User: The target is the retrotransposon gag domain-containing protein from Colocasia esculenta.

Target sequence: MQTHAHTQAALQAQLEAQQAQGPAQDHGGPSTMERFKRMTPHSFKGESDPLMAESWLRETKKIFRAIRCPDEDKVTLATYMLQERADVWWSSLLRTRFVDGVVGVAWDAFVRLFRARFVP

Starting nanobody, numbered sequentially: EVQLVESGGRLVRTGGSLRLSCAASGRTFGIYVMGWFRQAPGKEREVVAAIITLSGTTWHADFVKGRFTISRDNAKNTVYLQMNSLKPEDTAVYYCAADNLGTSRSYSRYWGQGTQVTVSS

Co-folded model of the target and the binder:
């Protein structure tokens, strides 16, 4: 499971391709991903200090309010900022839930799962 | 909304090969996992393989390891299932599925219509 540098480049390309194929934006404005990136969101690498995890979550929520982020985009945007151990955790969780048929990781579920892992 | 369209299912002989495709369209932003399920008559739908779109990490069920390979074309938002060394027990309707993990109130998994794979003796 240690392909994070190569995986990061692939993830960036996938997110940019997904952004290009995102919701029809016939109003000519920037996409949700572009608006999110302009807020200079911080990455989270899975540091062991729970205060860092909670701070990251708090700052990410502030950005979501500022850009009026649709609920359906929040998990995607937040997890775009996960790196290193946090990215490994999230990818493993996604695989397990898909295999086990546990569907629906909405924003409130993500927050609960994130805190269980990083803010014990 | 996300639409998934499978193609490539057909009749093949035991030992043959087949490639299934699943094209995703619509609001594909936020799809993090795509994969294949299958359902044989009288059986429950079972997961065959999955790919995590962001990491590219793949997983295959034990009953297909070494025979089936999932892959993805990121530029086309299309997932493939290469099926080799097919056996009669692989006969099933194969469904593409995609998980959108960004919604709080709507669909968390989208399904294609299915494509029939039939493996004859």

Model: The structures, and whether a swap helps, harms or preserves binding, are computed rather than measured.

User: Characterise the binding outcome of p.Arg109Ile in the nanobody.

Model: Predicted binding is impaired. In CDR3, Arg109 hydrogen-bonds to the backbone of target Phe98 and rests against Phe98 and Val103. Isoleucine's side chain cannot donate that bond, a plausible cost, though the variant has no reliable pose.

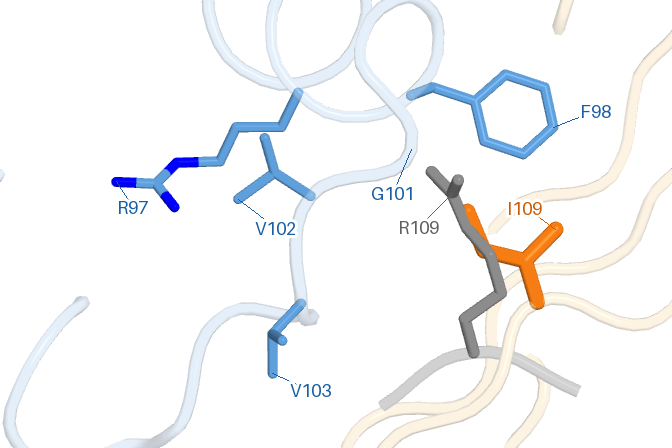
The p.Arg109Ile swap near target Phe98 and Val103, with the old side chain gray, the new one orange and target residues blue. Each close-up shows one of several predicted models, with close polar atoms joined by dashes; the description keeps to bonds found in a majority of the models.

User: Does p.Leu54Arg weaken or strengthen binding?

Model: Neither; predicted binding is steady, so the starting design remains the baseline. In CDR2, Leu54 touches target Leu11. In a shifted pose, arginine meets target Tyr80, bonds to the Thr79 backbone and forms a salt bridge with Asp87. The cost of shedding water may offset these polar gains.

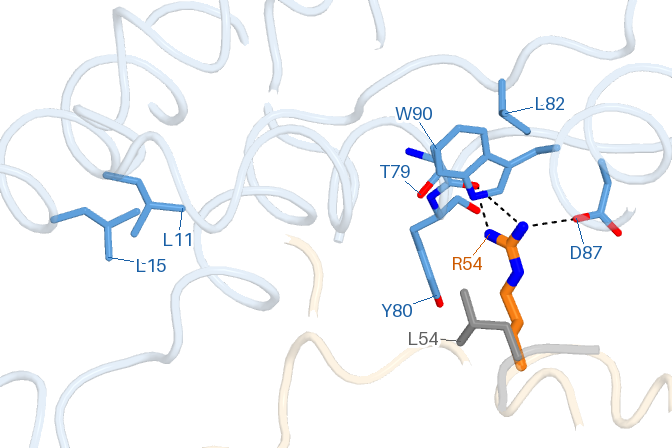
The p.Leu54Arg swap near target Leu11, Tyr80 and Asp87.

User: Identify the impact of p.Val33Trp on binding strength.

Model: Modelled strength decreases. Val33 in CDR1 sits against target Leu94 and Phe98. Tryptophan may be too bulky there, but its placement is too uncertain to confirm that.

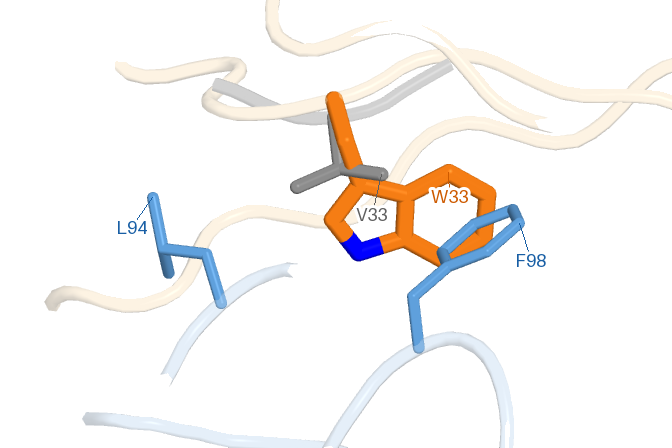
The p.Val33Trp variant laid onto the earlier pose, beside target Leu94 and Phe98.

User: Does the p.Tyr32Gln variant weaken or strengthen the association?

Model: It strengthens the predicted association greatly and becomes the baseline. Tyr32 in CDR1 lies against target Thr76, Thr79, Trp90 and Leu94, bonding to Thr79 and the Thr76 backbone. Glutamine keeps Leu94 and hydrogen-bonds to Thr79 and Trp90, so a slim amide probably suits this partly polar spot. The pose shifts, and binder Arg27 gains a salt bridge with target Asp73.

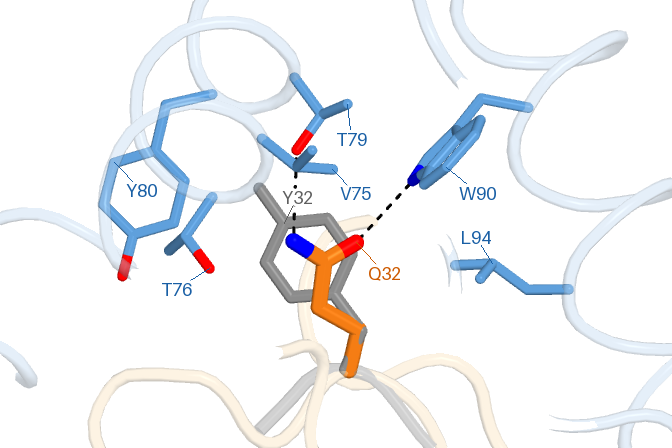
The p.Tyr32Gln swap near target Thr79, Trp90 and Leu94.

User: True or false: compared with the baseline, p.Thr103Gly changes binding very little.

Model: True, as predicted, and it is not kept. This CDR3 position loses touch with target Asp71 and Glu72. Binder Gln32 trades its hydrogen bonds for one to the target Val105 backbone, and binder Tyr107 meets target Gly104, perhaps compensating.

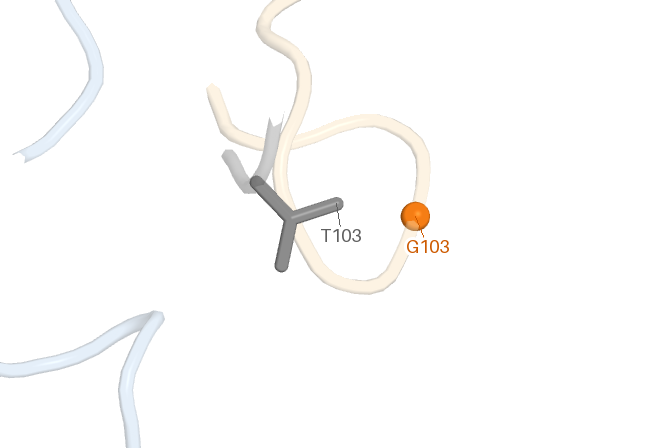
The p.Thr103Gly swap, with the old binder laid onto the new pose.

User: Characterise the outcome of p.Asp99Ser.

Model: Computed binding is impaired. Asp99 in CDR3 presses against target Phe98, which the shorter serine only grazes. Binder Val47 also loses Phe98, suggesting a looser enclosure around that ring.

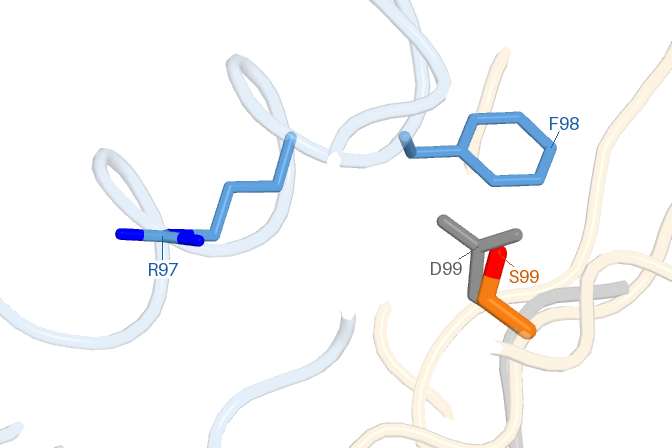
The p.Asp99Ser swap near target Arg97 and Phe98.

User: Does p.Val33Ile weaken or strengthen binding?

Model: Neither; the prediction is steady and the baseline stays. Like valine, isoleucine contacts target Leu94 and Phe98. The extra carbon seems tolerated, although some packing elsewhere is lost.

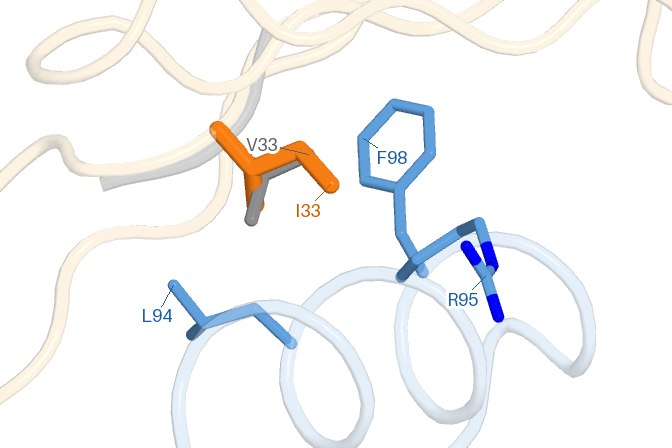
The p.Val33Ile swap near target Leu94 and Phe98.

User: Identify the impact of p.Val33Ile + p.Leu54Trp + p.Thr57Ser + p.Leu101Tyr.

Model: Predicted binding strength increases, and all four enter the baseline. Ile33 keeps valine's contacts. Position 54, which was touching target Tyr80, now reaches Leu11, Trp90 and Leu94 and hydrogen-bonds to Asp87. Position 57 in CDR2 loses a faint contact with target Ser91.

In CDR3, Tyr101 retains target Val75, Trp90 and Val105 and adds Leu94. The aromatic rings may cover this hydrophobic surface better, but this round cannot credit any single swap.

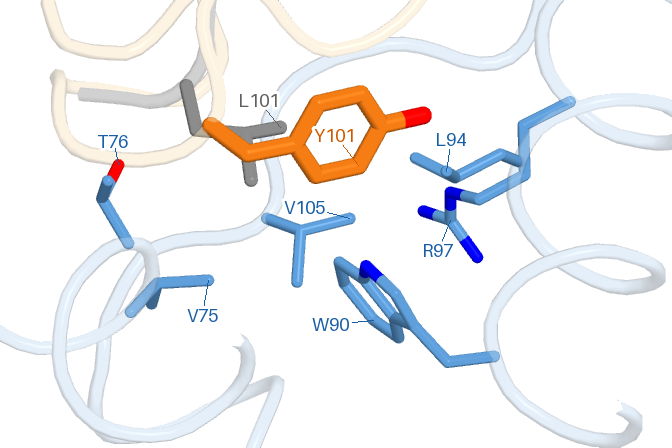
The p.Leu101Tyr swap near target Val75, Trp90, Leu94 and Val105.

User: Does the p.Ile52Leu variant weaken or strengthen the association?

Model: It strengthens the modelled association and is carried forward. Ile52 in CDR2 touches target Ser91, while leucine also reaches Leu94, perhaps because it branches farther from the backbone. The pose adjusts, setting binder Trp54 against target Thr76, Thr79 and Tyr80, although binder Arg27 loses its salt bridge with target Glu72.

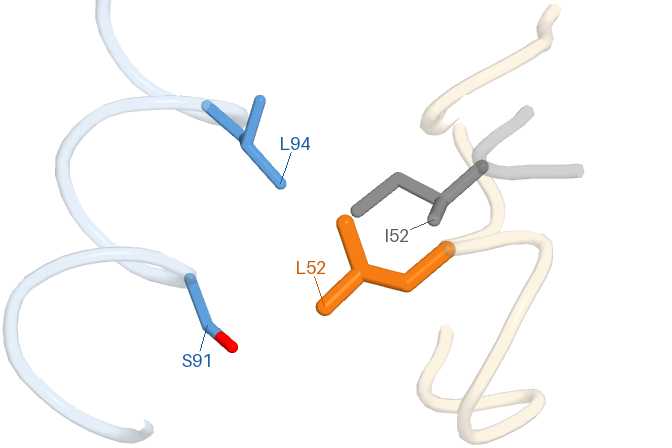
The p.Ile52Leu swap near target Ser91 and Leu94.

User: True or false: p.Asp99Gly changes binding very little.

Model: False; predicted binding deteriorates sharply. Glycine hardly reaches target Phe98, and binder Val47 again loses that ring. Binder Trp59 and Tyr101 also lose target Val99 and Val75, respectively. Removing the side chain probably costs packing and may make CDR3 floppier.

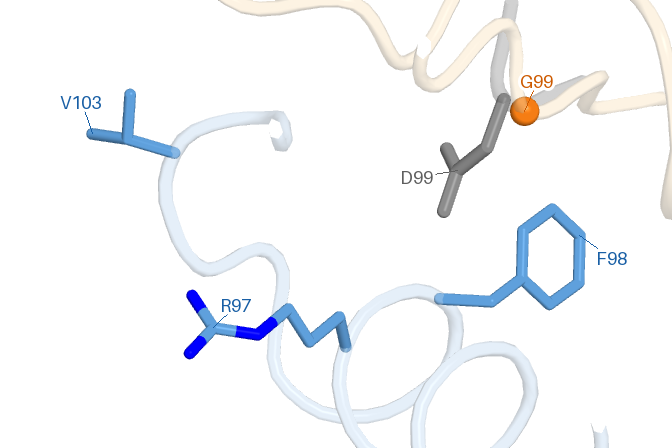
The p.Asp99Gly swap near target Arg97, Phe98 and Val103.

User: Characterise the outcome of p.Gln32Tyr.

Model: Modelled binding is severely impaired. The restored tyrosine keeps target Leu94 but lacks glutamine's hydrogen bonds to Thr79 and Trp90. Binder Arg109 also loses a bond to the target Arg97 backbone, so accommodating the ring may disturb the wider fit.

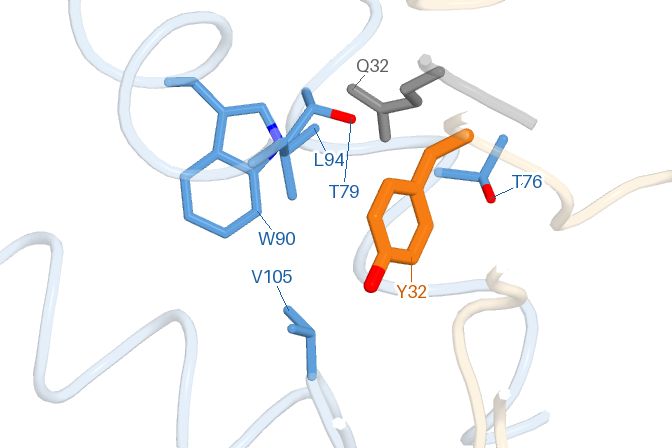
The p.Gln32Tyr swap near target Thr79, Trp90 and Leu94.

User: Does p.Thr53Trp + p.Trp54Lys + p.Tyr101Leu + p.Ser106Gly weaken or strengthen binding?

Model: It weakens predicted binding greatly. Position 53 in CDR2 has no stable contact either way, and position 106 in CDR3 stops brushing target Val103. Lys54 keeps target Tyr80 but replaces other packing with bonds to the Thr79 and Leu82 backbones and a salt bridge to Asp87.

Leu101 retains only target Val75, and binder Gln32 loses its hydrogen bonds. These losses could explain the drop, but the swaps' effects are entangled.

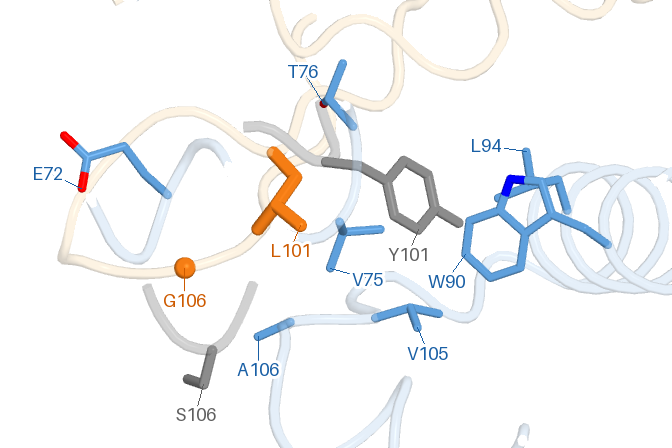
The p.Tyr101Leu + p.Ser106Gly swaps with target Val75, Trp90 and Val105.

User: Identify the impact of p.Ser55Asp.

Model: Expected binding strength decreases. Ser55 in CDR2 has no lasting target contact, whereas aspartate puts a negative charge near target Asp87. Repulsion is the likely cause.

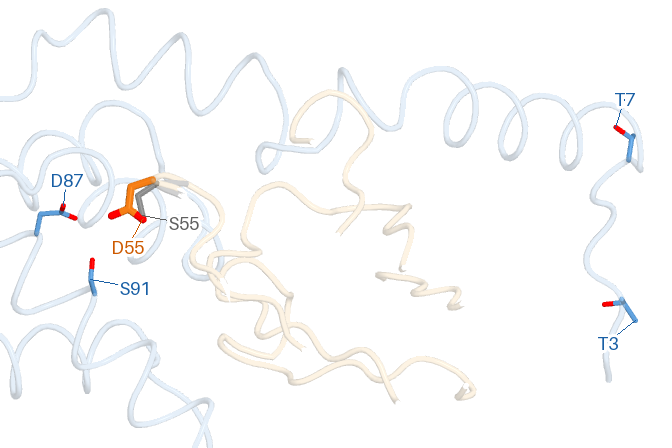
The p.Ser55Asp swap near target Asp87 and Ser91.

User: Does the p.Trp54Asn variant weaken or strengthen the association?

Model: It weakens the computed association greatly. Tryptophan spreads across target Thr76, Thr79 and Tyr80, while asparagine holds no consistent contact. It is probably too small and polar to cover that patch.

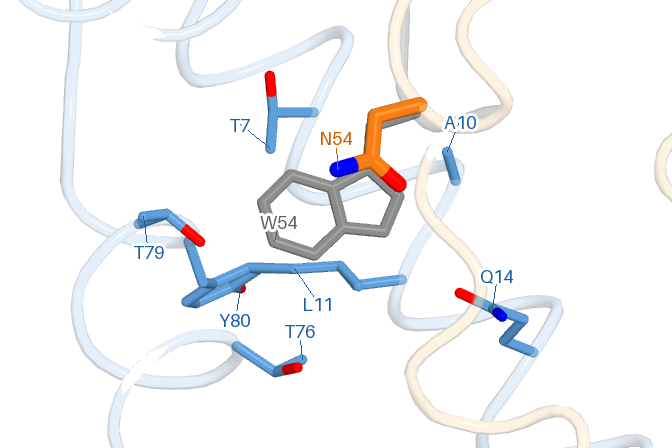
The p.Trp54Asn swap near target Thr76, Thr79 and Tyr80.

User: True or false: p.Ser106Gly alone changes binding very little.

Model: True in the prediction, and the baseline keeps serine. It only skims target Val103, so glycine has little to lose. This suggests the other swaps drove the drop in the earlier combination.

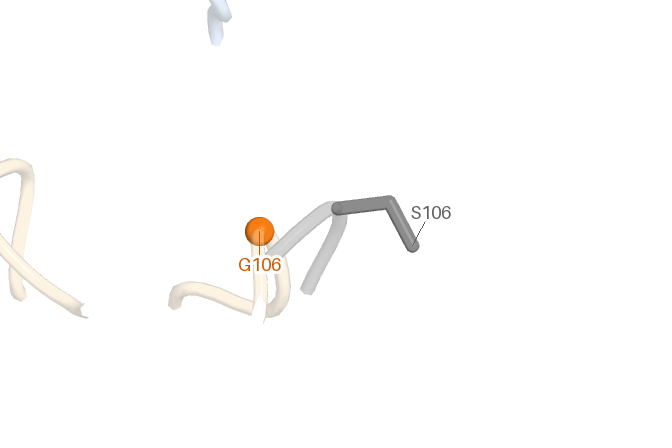
The p.Ser106Gly swap, with the old binder laid onto the new pose.

User: Characterise the outcome of p.Arg27Gly + p.Phe29Leu + p.Trp59Leu + p.Tyr101Phe.

Model: Predicted binding is impaired. In CDR1, position 27 trades a glancing contact with target Glu72 for one with Gln18, and position 29 leaves target Met33 and Thr76 for Gln14, Leu15 and Gln18. Leu59 in CDR2 still touches target Arg95 and Val99. Phe101 preserves tyrosine's packing but loses its backbone hydrogen bond to target Thr76. No swap can be singled out in this round.

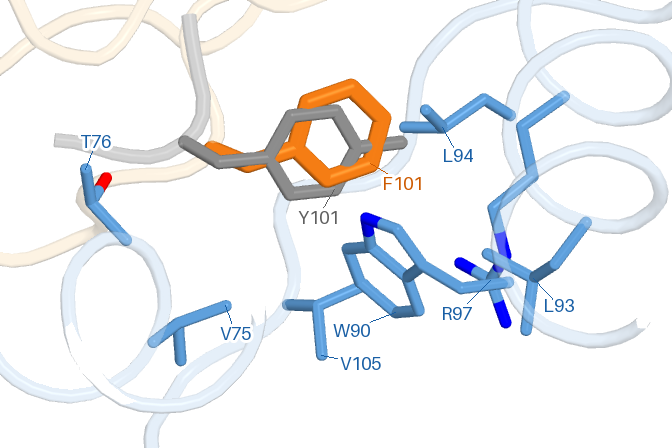
The p.Tyr101Phe swap near target Val75, Thr76 and Trp90.

User: Does p.Phe29Met + p.Ser55Pro + p.Gly102Phe + p.Ser108Thr weaken or strengthen binding?

Model: It weakens modelled binding greatly. Met29 keeps target Met33, adds Asp73 and Leu77 and makes a backbone bond to Thr76, while Pro55 meets target Asp87. In CDR3, Phe102 loses glycine's light contact with target Glu72 and Thr76, and Thr108 brushes target Val103 but no longer Gly104.

As the pose moves, binder Gln32 abandons target Thr79 and Trp90 for the Val105 backbone. That exchange was tolerated with p.Thr103Gly, so the contacts do not fully explain this drop.

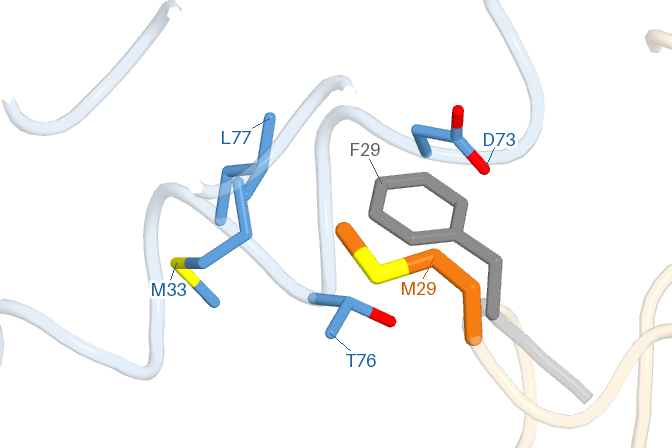
The p.Phe29Met swap near target Met33 and Thr76, with the old binder laid onto the new pose.

User: Identify the impact of p.Trp54Leu.

Model: Predicted binding strength decreases. Leucine gives up target Thr76, Thr79 and Tyr80 and merely grazes His6 and Ala10. Hydrophobicity alone seems insufficient in this baseline, where the broad ring probably matters too.

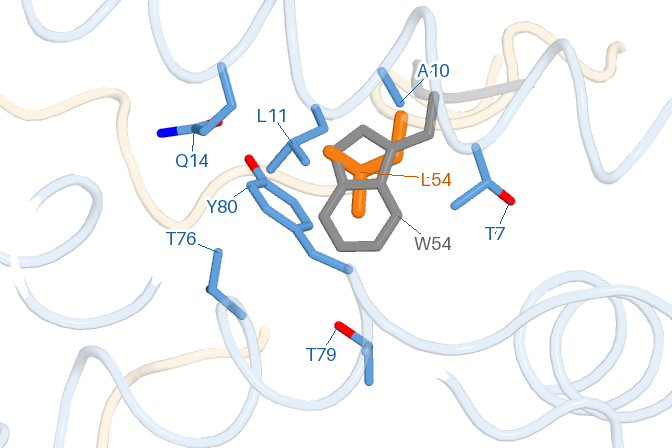
The p.Trp54Leu swap near target Ala10, Thr76, Thr79 and Tyr80.

User: Which design is best overall?

Model: The one carrying p.Tyr32Gln + p.Val33Ile + p.Ile52Leu + p.Leu54Trp + p.Thr57Ser + p.Leu101Tyr. It is predicted to bind far better than the start, with a confidently modelled interface.

Its sequence: EVQLVESGGRLVRTGGSLRLSCAASGRTFGIQIMGWFRQAPGKEREVVAAILTWSGSTWHADFVKGRFTISRDNAKNTVYLQMNSLKPEDTAVYYCAADNYGTSRSYSRYWGQGTQVTVSS

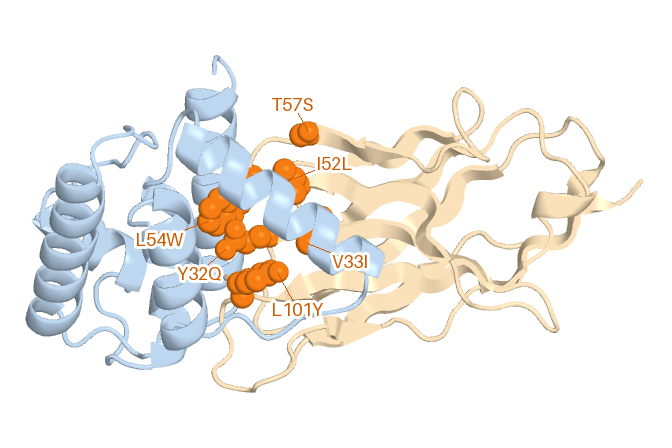
The whole final complex, with the target pale blue, the binder pale orange and side chains changed from the start as orange spheres.

User: What does this target want from a binder?

Model: The predictions favor a slim hydrogen-bonding glutamine at binder position 32 for target Thr79 and Trp90, leucine at 52 for Ser91 and Leu94, and a broad tryptophan at 54 for Thr76, Thr79 and Tyr80.

They also favor enclosing target Phe98 with binder Asp99, backbone-bonding Arg109 and valine or isoleucine at 33, alongside the unvaried Phe37, Val47, Ala50 and Ala97. Binder Phe29, Trp59 and Tyr101 add aromatic packing, though they were only changed in combinations.

They argue against tyrosine at 32, tryptophan at 33, shrinking 54 or 99, isoleucine at 109, and a negative charge at 55 beside target Asp87.